Nanobody design against a Ceratobasidiaceae OGFr domain protein

The target was an opioid growth factor receptor (OGFr) conserved domain-containing protein from Ceratobasidiaceae.

Target sequence: MLAHPLTEYEIEEITSSPTILLRVRRAYELMLDFYGMELLDTESGLIGRKEDGWEERYHNLTYSSHNNLRITRILKCLSILSYPHYAAPFVLHVLNEQSEHGLLKAPAIQNSLDKWWANCNRNDQERETVQDVISRIRDKSNKWVFTQTMYEQMIHSRETQGALVIPE

Starting nanobody, numbered sequentially: QVQLVESGGGLVQAGGSLRLSCAASGSVFFVRRMGWYRQAPGKQRELVAAISRDGDTTYADSVKGRFTISRDNAKNTVYLQMNSLKPGDTAVYYCNLKWRRPYGTDDYWGQGTQVTVSS

Folding the sequences together gives this model.
């Protein structure tokens, strides 16, 4: 990703070029793969584990704090470019892994997610909804588990209800 | 949970046509791949045709040009149009749905529908 902030002209050139946008998406896919993840649906941004080798890559993500800043920069870049709808699926996937599977729970990851990654989403409704999921998961008195099915339903609700909606 | 409901099988003369349908019931989202397999007596189950969510298709060599697969994503339904049928197409045809989910793949099969092509 670029070290220098993009100008409005550069953003317009990038977002008007299908070839450049495909390269941006491909870069995101490579980042996901490096972290043990896979883009399962390009339109919605739904994410899951890689089929093989995800455990080692999750381990590396857990124990290398440099990744947290890189993830923040990538999510901010996607939000500015034609992929703002990718931010919530990434954050929600990590929250599902933390809540249902006890994975990716290192304090540095939780802090980066709650403080930085969740706030990269430029859609106010989605950002507030994701913050609600975070609050429910972090509440020690709460027995609520954020499951894979809930994650899938939330992303699908964009199509059926026009917004991210936390099921039941 | 998810159930696959197949229809459209039956008896047909060589050269004829049939259209198979398979609808997925239940809460199914972002289904990556739907398809048809077939199994003749004494043979292994084989892929006939598959179609991805974005419309990419795959066909067995033995059916290319004669069979057409399509899907309706809103109805979670897959179709197989079978033209120029031959006695060698006689088999039980099975609907298959591969749902690639965040931490696994759920693989569902229909009960099968008999297709019999008489000479």
């Amino acid at each position: 990703m670029l070290a220098h902030p993009l100008t409005e002209y550069e953003i317009e050139e990038i977002t008007s070029s299908p070839t450049i946008l495909l390269r941006v998406r491909r870069a995101y896919e490579l980042m996901l793969d490096f972290y043990g993840m896979e883009l399962l649906d390009t339109e919605s941004g739904l994410i899951g584990r890689k089929e093989d080798g995800w455990e080692e890559r999750y381990h590396n993500l857990t124990y290398s704090s440099h990744n947290n800043l890189r993830i923040t920069r990538i999510l901010k870049c996607l939000s500015i470019l034609s992929y703002p709808h990718y931010a919530a699926p990434f954050v929600l996937h990590v929250l599902n892994e933390q809540s249902e599977h006890g994975l990716l729970k290192a304090p540095a990851i939780q802090n980066s997610l709650d403080k930085w990654w969740a706030n990269c989403n430029r859609n106010d409704q989605e950002r507030e909804t994701v913050q609600d999921v975070i609050s429910r998961i972090r509440d020690k008195s709460n027995k609520w588990v954020f499951t894979q099915t809930m994650y899938e339903q939330m992303i699908h609700s964009r199509e059926t209800q026009g917004a991210l909606v936390i099921p039941e | 949970q998810v159930q696959l409901v197949e229809s459209g099988g039956g008896l047909v003369q060589a050269g004829g046509s049939l259209r198979l349908s398979c609808a997925a019931s239940g809460s199914v989202f972002f289904v990556r791949r739907m398809g048809w397999y077939r199994q003749a007596p004494g043979k292994q189950r084989e892929l006939v045709a598959a179609i991805s969510r974005d419309g990419d298709t795959t066909y067995a060599d033995s059916v290319k040009g004669r069979f057409t697969i399509s899907r309706d994503n809103a109805k979670n339904t897959v179709y197989l149009q079978m033209n120029s049928l031959k006695p060698g197409d006689t088999a039980v045809y099975y609907c298959n749905l591969k749902w690639r989910r965040p931490y696994g793949t759920d693989d569902y099969w229909g009960q099968g529908t008999q297709v019999t092509v008489s000479s």

All structures and binding effects were computed, and none was tested experimentally.

The first mutant combined F29I, R32E and R53Y, and greatly underperformed the starting design in silico. No reliable pose emerged. Binder F29 had rested on target Q153 and H156, while R32 had formed a salt bridge with target E38, and R53 with target D41 and E159. Removing two positive charges and adding a negative one probably suited this acidic surface poorly. The starting design remained the incumbent, the best so far.

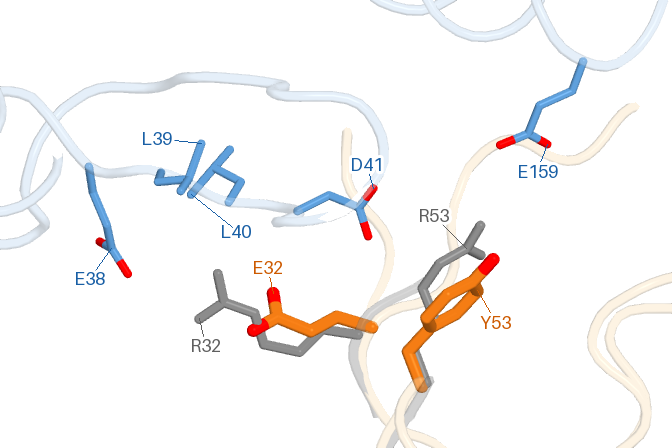
R32E and R53Y overlaid on the starting pose near target E38, D41 and E159, with old side chains gray, new ones orange and target residues blue. The close-ups each come from a single predicted structure, whose polar contacts are dashed; the text goes by what most predictions agree on, which may be fewer bonds.

A mutant with S27I, V31I and Y103T was predicted to bind more tightly and became the incumbent. In CDR3, T103 kept the tyrosine's packing against target R49, H101 and Q148 and its backbone hydrogen bond to Q148. It also added another hydrogen bond to Q148, a plausible source of the gain. In CDR1, I27 grazed target T149 and Q153, and I31 made no lasting contact. Binder F29 and W99 gained packing on target E152, while R32 lost its salt bridge.

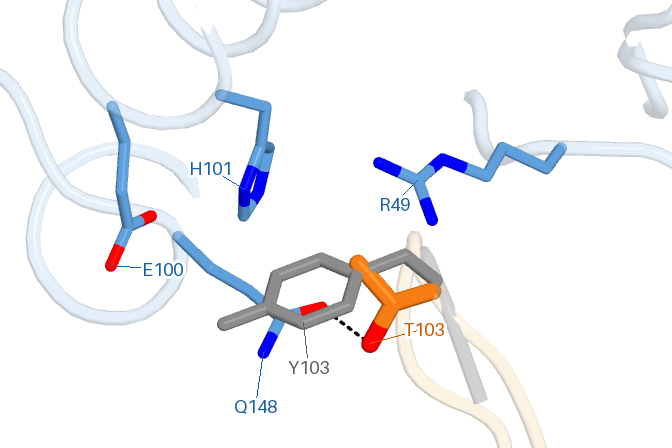
Y103T beside target R49, H101 and Q148.

The calculation strongly disfavored I27V, F30L, R100L and T105I together, and could not place the mutant with confidence. In CDR3, R100 had formed salt bridges with target E38 and E51 and a hydrogen bond to the target R49 backbone, and T105 had hydrogen-bonded to E51. Hydrocarbon side chains can do neither, which may have mattered more than trimming the two CDR1 residues.

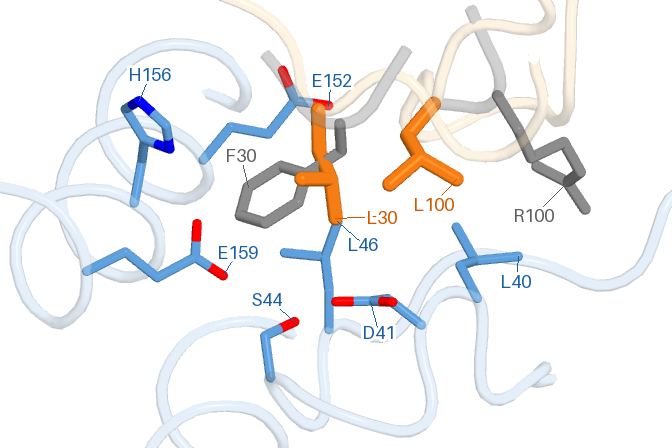
F30L and R100L with target L40, D41, L46 and H156.

With F29N, R101S and T103I, predicted binding was much weaker and the pose uncertain. Binder R101 had paired with target E152 and hydrogen-bonded to target T149, and serine is uncharged and far shorter. The mutant also gave up the F29 ring and the T103 hydroxyl, so no single loss could be blamed.

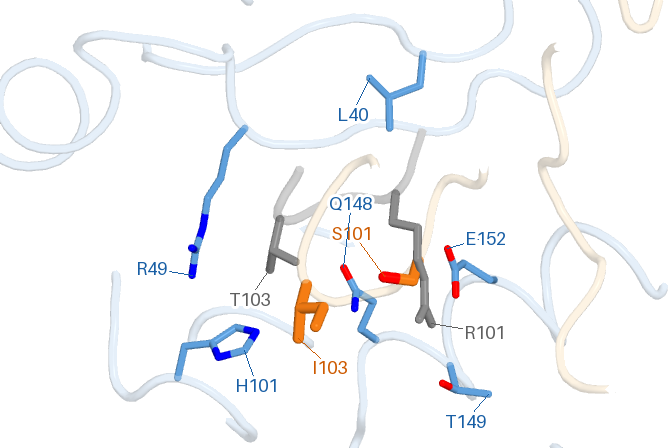
T103I and R101S overlaid on the incumbent's pose near target R49, Q148, T149 and E152.

R100P, P102A and T103N, all in CDR3, underperformed by a wide margin in silico and yielded no dependable pose. Binder P102 had packed against target Q148, Y151 and E152 while its backbone hydrogen-bonded to that of target R49. Moving the proline may have reshaped the loop, besides removing the charge of R100.

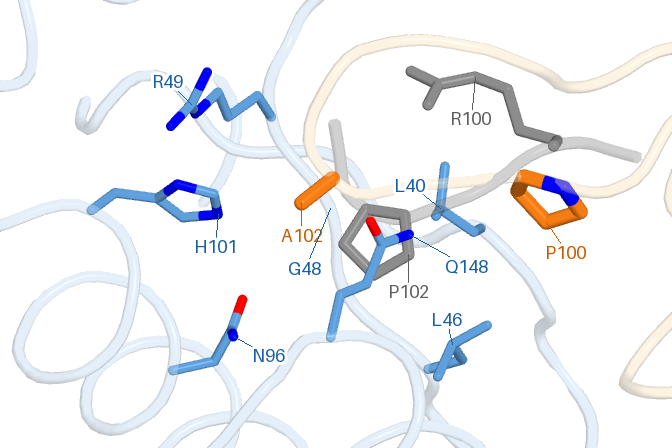
P102A and R100P near target L40, R49 and Q148.

The pair I27S and R32K was favored by the calculation and carried forward. Binder S27 brushed target T149 and Q153 as isoleucine had, and neither arginine nor lysine at binder position 32 held a steady contact. The contacts did not explain the improvement.

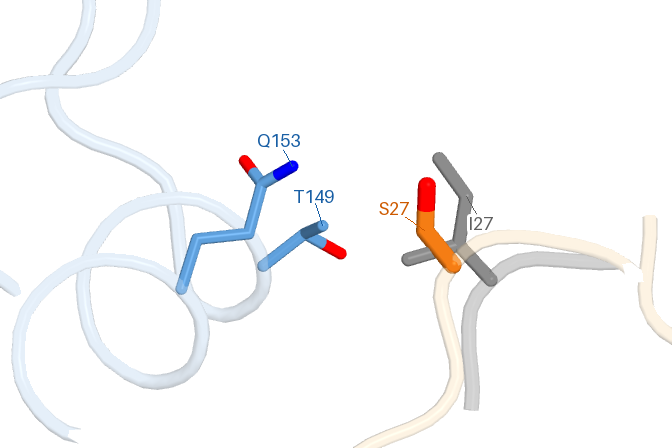
I27S beside target T149 and Q153.

The next mutant carried F29R, R101L, P102L and T103E, and was predicted to bind far more weakly. Its placement was unresolved. The three consecutive CDR3 residues it replaced had all touched target Q148, and F29 had lain along the target helix at E152, Q153 and H156. Altering both loops at once probably left little of that fit intact.

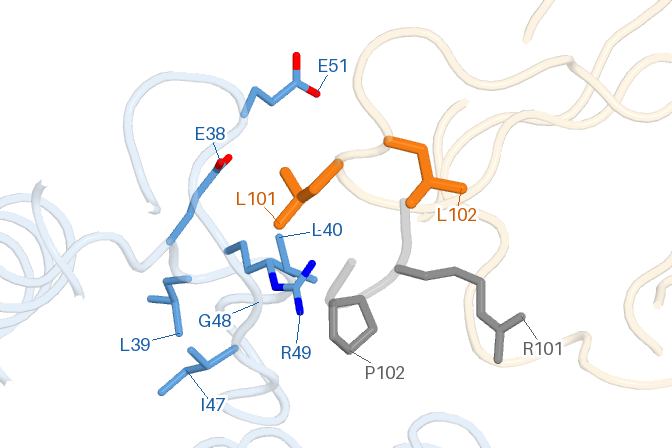
P102L and R101L overlaid on the incumbent's pose near target E38, L40, R49 and E51.

T57L with W99Q underperformed the incumbent in silico. Binder W99 had packed on target E152, whereas the smaller glutamine found no stable partner. Position 57 in CDR2 made no steady contact in either form. Binder R101 gained packing on E152, but F30 lost it on target S44 and H156. The tryptophan may therefore have supported neighboring contacts as well as making its own.

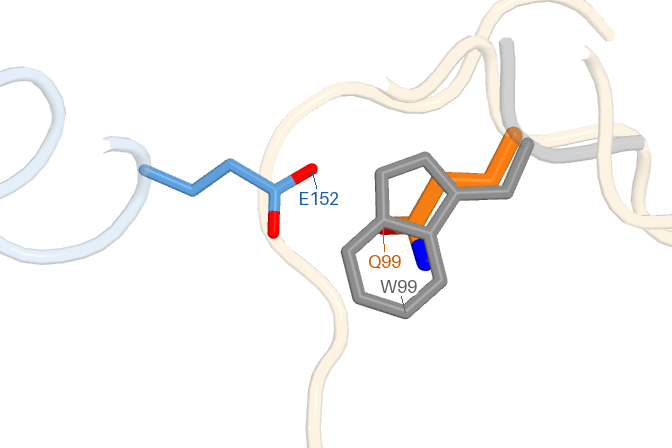
W99Q beside target E152.

Combining S27F, F30V, S52N and D106T gave tighter predicted binding, and this mutant became the incumbent. Where serine had only grazed the target helix, F27 packed against its T149, E152, Q153 and H156. V30 gave up the broad packing of phenylalanine and only lightly touched target L40, D41 and L46. Binder F29 left target Q153 and took up target L46 and I155, both formerly contacted by F30, so the aromatic rings appeared to have traded roles. Binder R53 lost its salt bridge with target E159 but gained a hydrogen bond to the target L40 backbone. N52 and T106, like their predecessors, had no steady contacts.

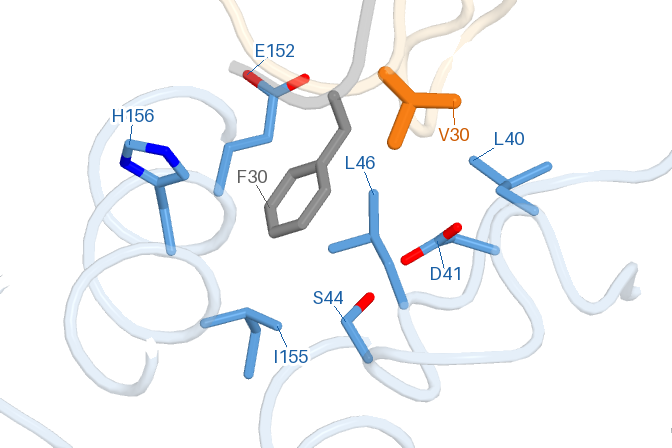
F30V with target L40, D41, L46, I155 and H156.

R101K plus P102F was heavily disfavored by the calculation, which settled on no clear pose. Lysine kept the charge but might not reproduce the simultaneous contacts of R101 with target Q148, T149 and E152. Phenylalanine put a bulky ring where the compact proline had sat against the target backbone. Either could have been responsible.

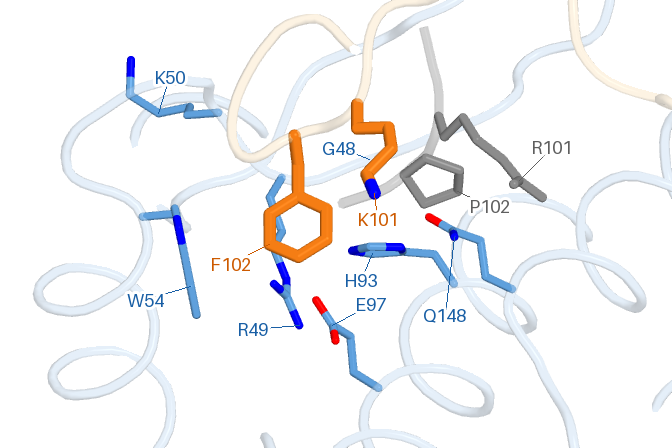
P102F and R101K overlaid on the incumbent's pose near target R49, H93 and Q148.

A mutant bearing F29G, R100I, T103S and T105P was predicted to bind much more weakly and lacked a trustworthy pose. Glycine removed the ring that had covered target L46 and I155. Isoleucine and proline removed the charge and hydroxyl that had engaged target E51. These losses probably outweighed the milder change to serine.

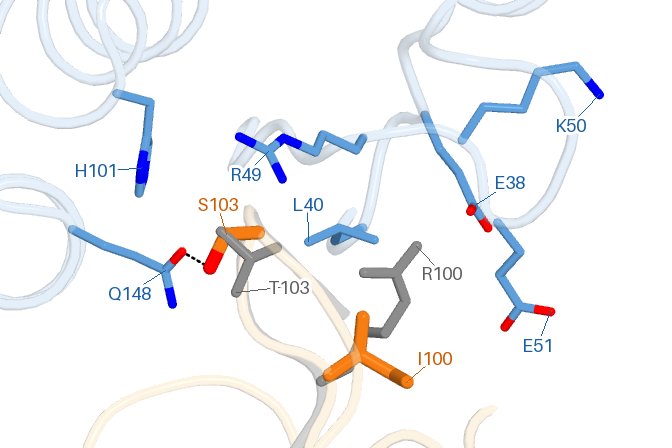
R100I and T103S near target E38, E51, R49 and Q148.

W99Y, R100K, R101K and T105I together underperformed badly in silico, leaving the binding mode undetermined. In the incumbent, W99 both packed on and hydrogen-bonded to target E152, and T105 bonded to target E51. The lysines preserved the loop's charge, which suggested that charge alone was insufficient. Arginine's flat guanidinium group can bond in more directions than lysine's amine.

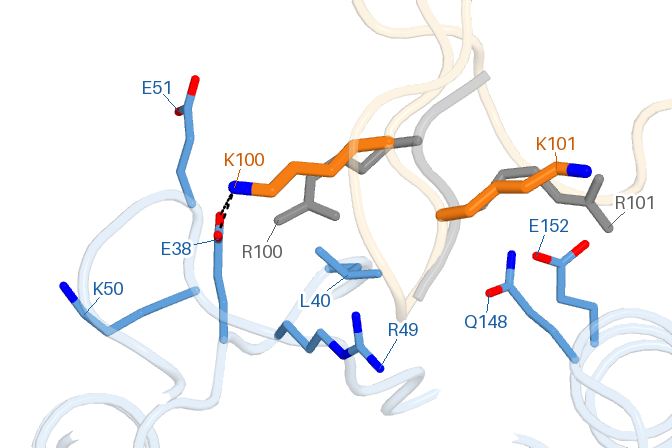
R100K and R101K with target E38, E51, Q148 and E152.

The calculation also strongly disfavored F27R, V30I and R100K, for which it found no convincing pose. Arginine replaced the F27 ring that had lain along the target helix, and isoleucine added bulk at a lightly touching position. Lysine was again left to stand in for R100 between target E38 and E51. Their separate effects were unknown.

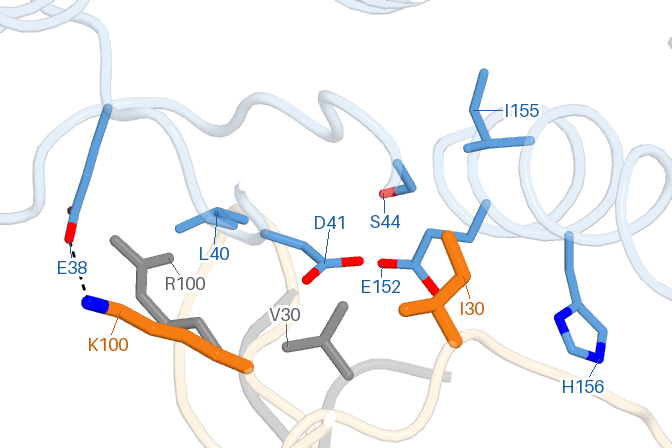
R100K and V30I near target E38, L40 and D41.

F27S, F29P, W99D and R100K made predicted binding far weaker. The pose shifted, and S27, P29 and D99 held none of the contacts that the aromatic residues had made. K100 kept the salt bridge with target E38 and packing on target L40, but lost target E51 and the R49 backbone. Binder R101 lost its packing on target Q148 and its bond to T149. New contacts, from I31 to target D41 and L46 and from R53 to target E43, evidently did not compensate.

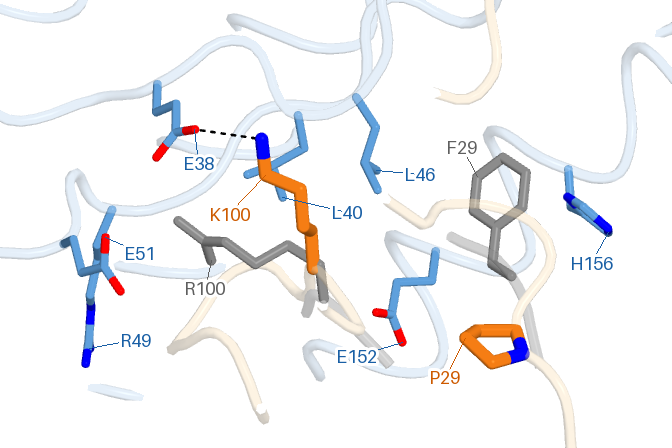
R100K and F29P with target E38, L46, E51 and H156.

F29Y with R101E underperformed severely in silico and produced no firm pose. The charge reversal put glutamate where arginine had paired with target E152, making repulsion a likely cause. Tyrosine added a hydroxyl to a ring that had packed on hydrophobic target L46 and I155, which may also have hurt.

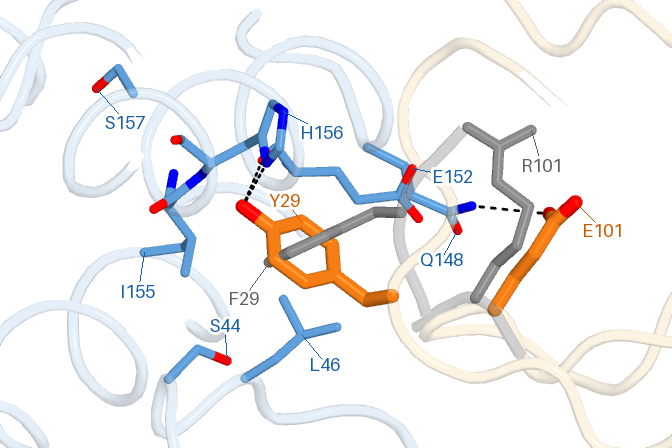
F29Y and R101E near target L46, E152, I155 and H156.

R100L with P102F was predicted to bind much more weakly, again without a reliable placement. Leucine could not form the salt bridges of R100 with target E38 and E51. Both replaced residues had also hydrogen-bonded to the target R49 backbone, so the pair probably disturbed the loop's hold on that strand.

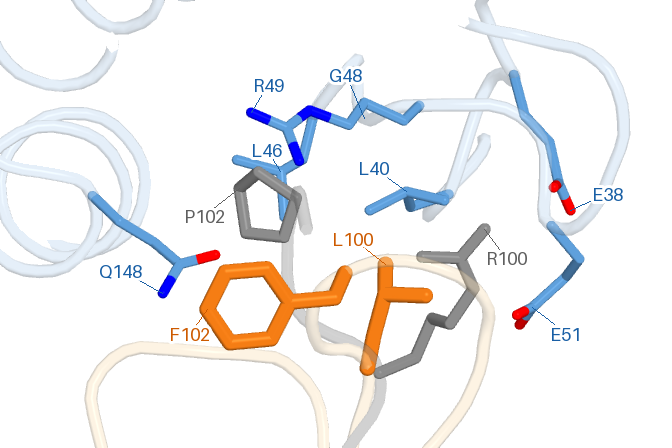
P102F and R100L overlaid on the incumbent's pose near target E38, R49, E51 and Q148.

The best design overall was the incumbent established by S27F, F30V, S52N and D106T, which also retained V31I, R32K and Y103T. It far outperformed the starting nanobody in silico, and its interface was modeled with confidence.

Final sequence: QVQLVESGGGLVQAGGSLRLSCAASGFVFVIKRMGWYRQAPGKQRELVAAINRDGDTTYADSVKGRFTISRDNAKNTVYLQMNSLKPGDTAVYYCNLKWRRPTGTTDYWGQGTQVTVSS

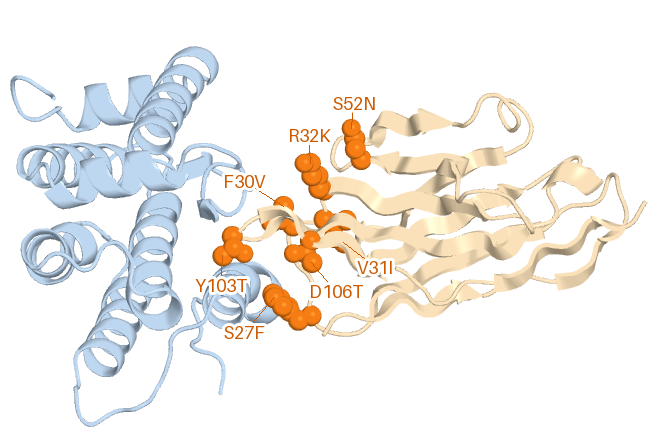
The final complex, with the target pale blue, the binder pale orange and side chains differing from the start as orange spheres.

The predictions favored a binder whose CDR3 spanned the target's R49 strand and the helix carrying Q148 and E152. That meant arginine at binder position 100 for target E38 and E51, arginine at 101 for target T149 and E152, and a compact proline at 102. Threonines at 103 and 105 supplied hydrogen bonds to target Q148 and E51, and tryptophan at 99 covered E152. In CDR1, phenylalanines at 27 and 29 packed along the helix, with the smaller valine accommodated at 30. In CDR2, R53 paired with target D41.

The calculations argued against placing acidic residues near the target's carboxylates, stripping the rings at binder positions 29 and 99, and replacing R100, R101 or P102, even with lysine for arginine. Every mutant carried several substitutions, so these preferences were inferred from combinations and were not established for any single position.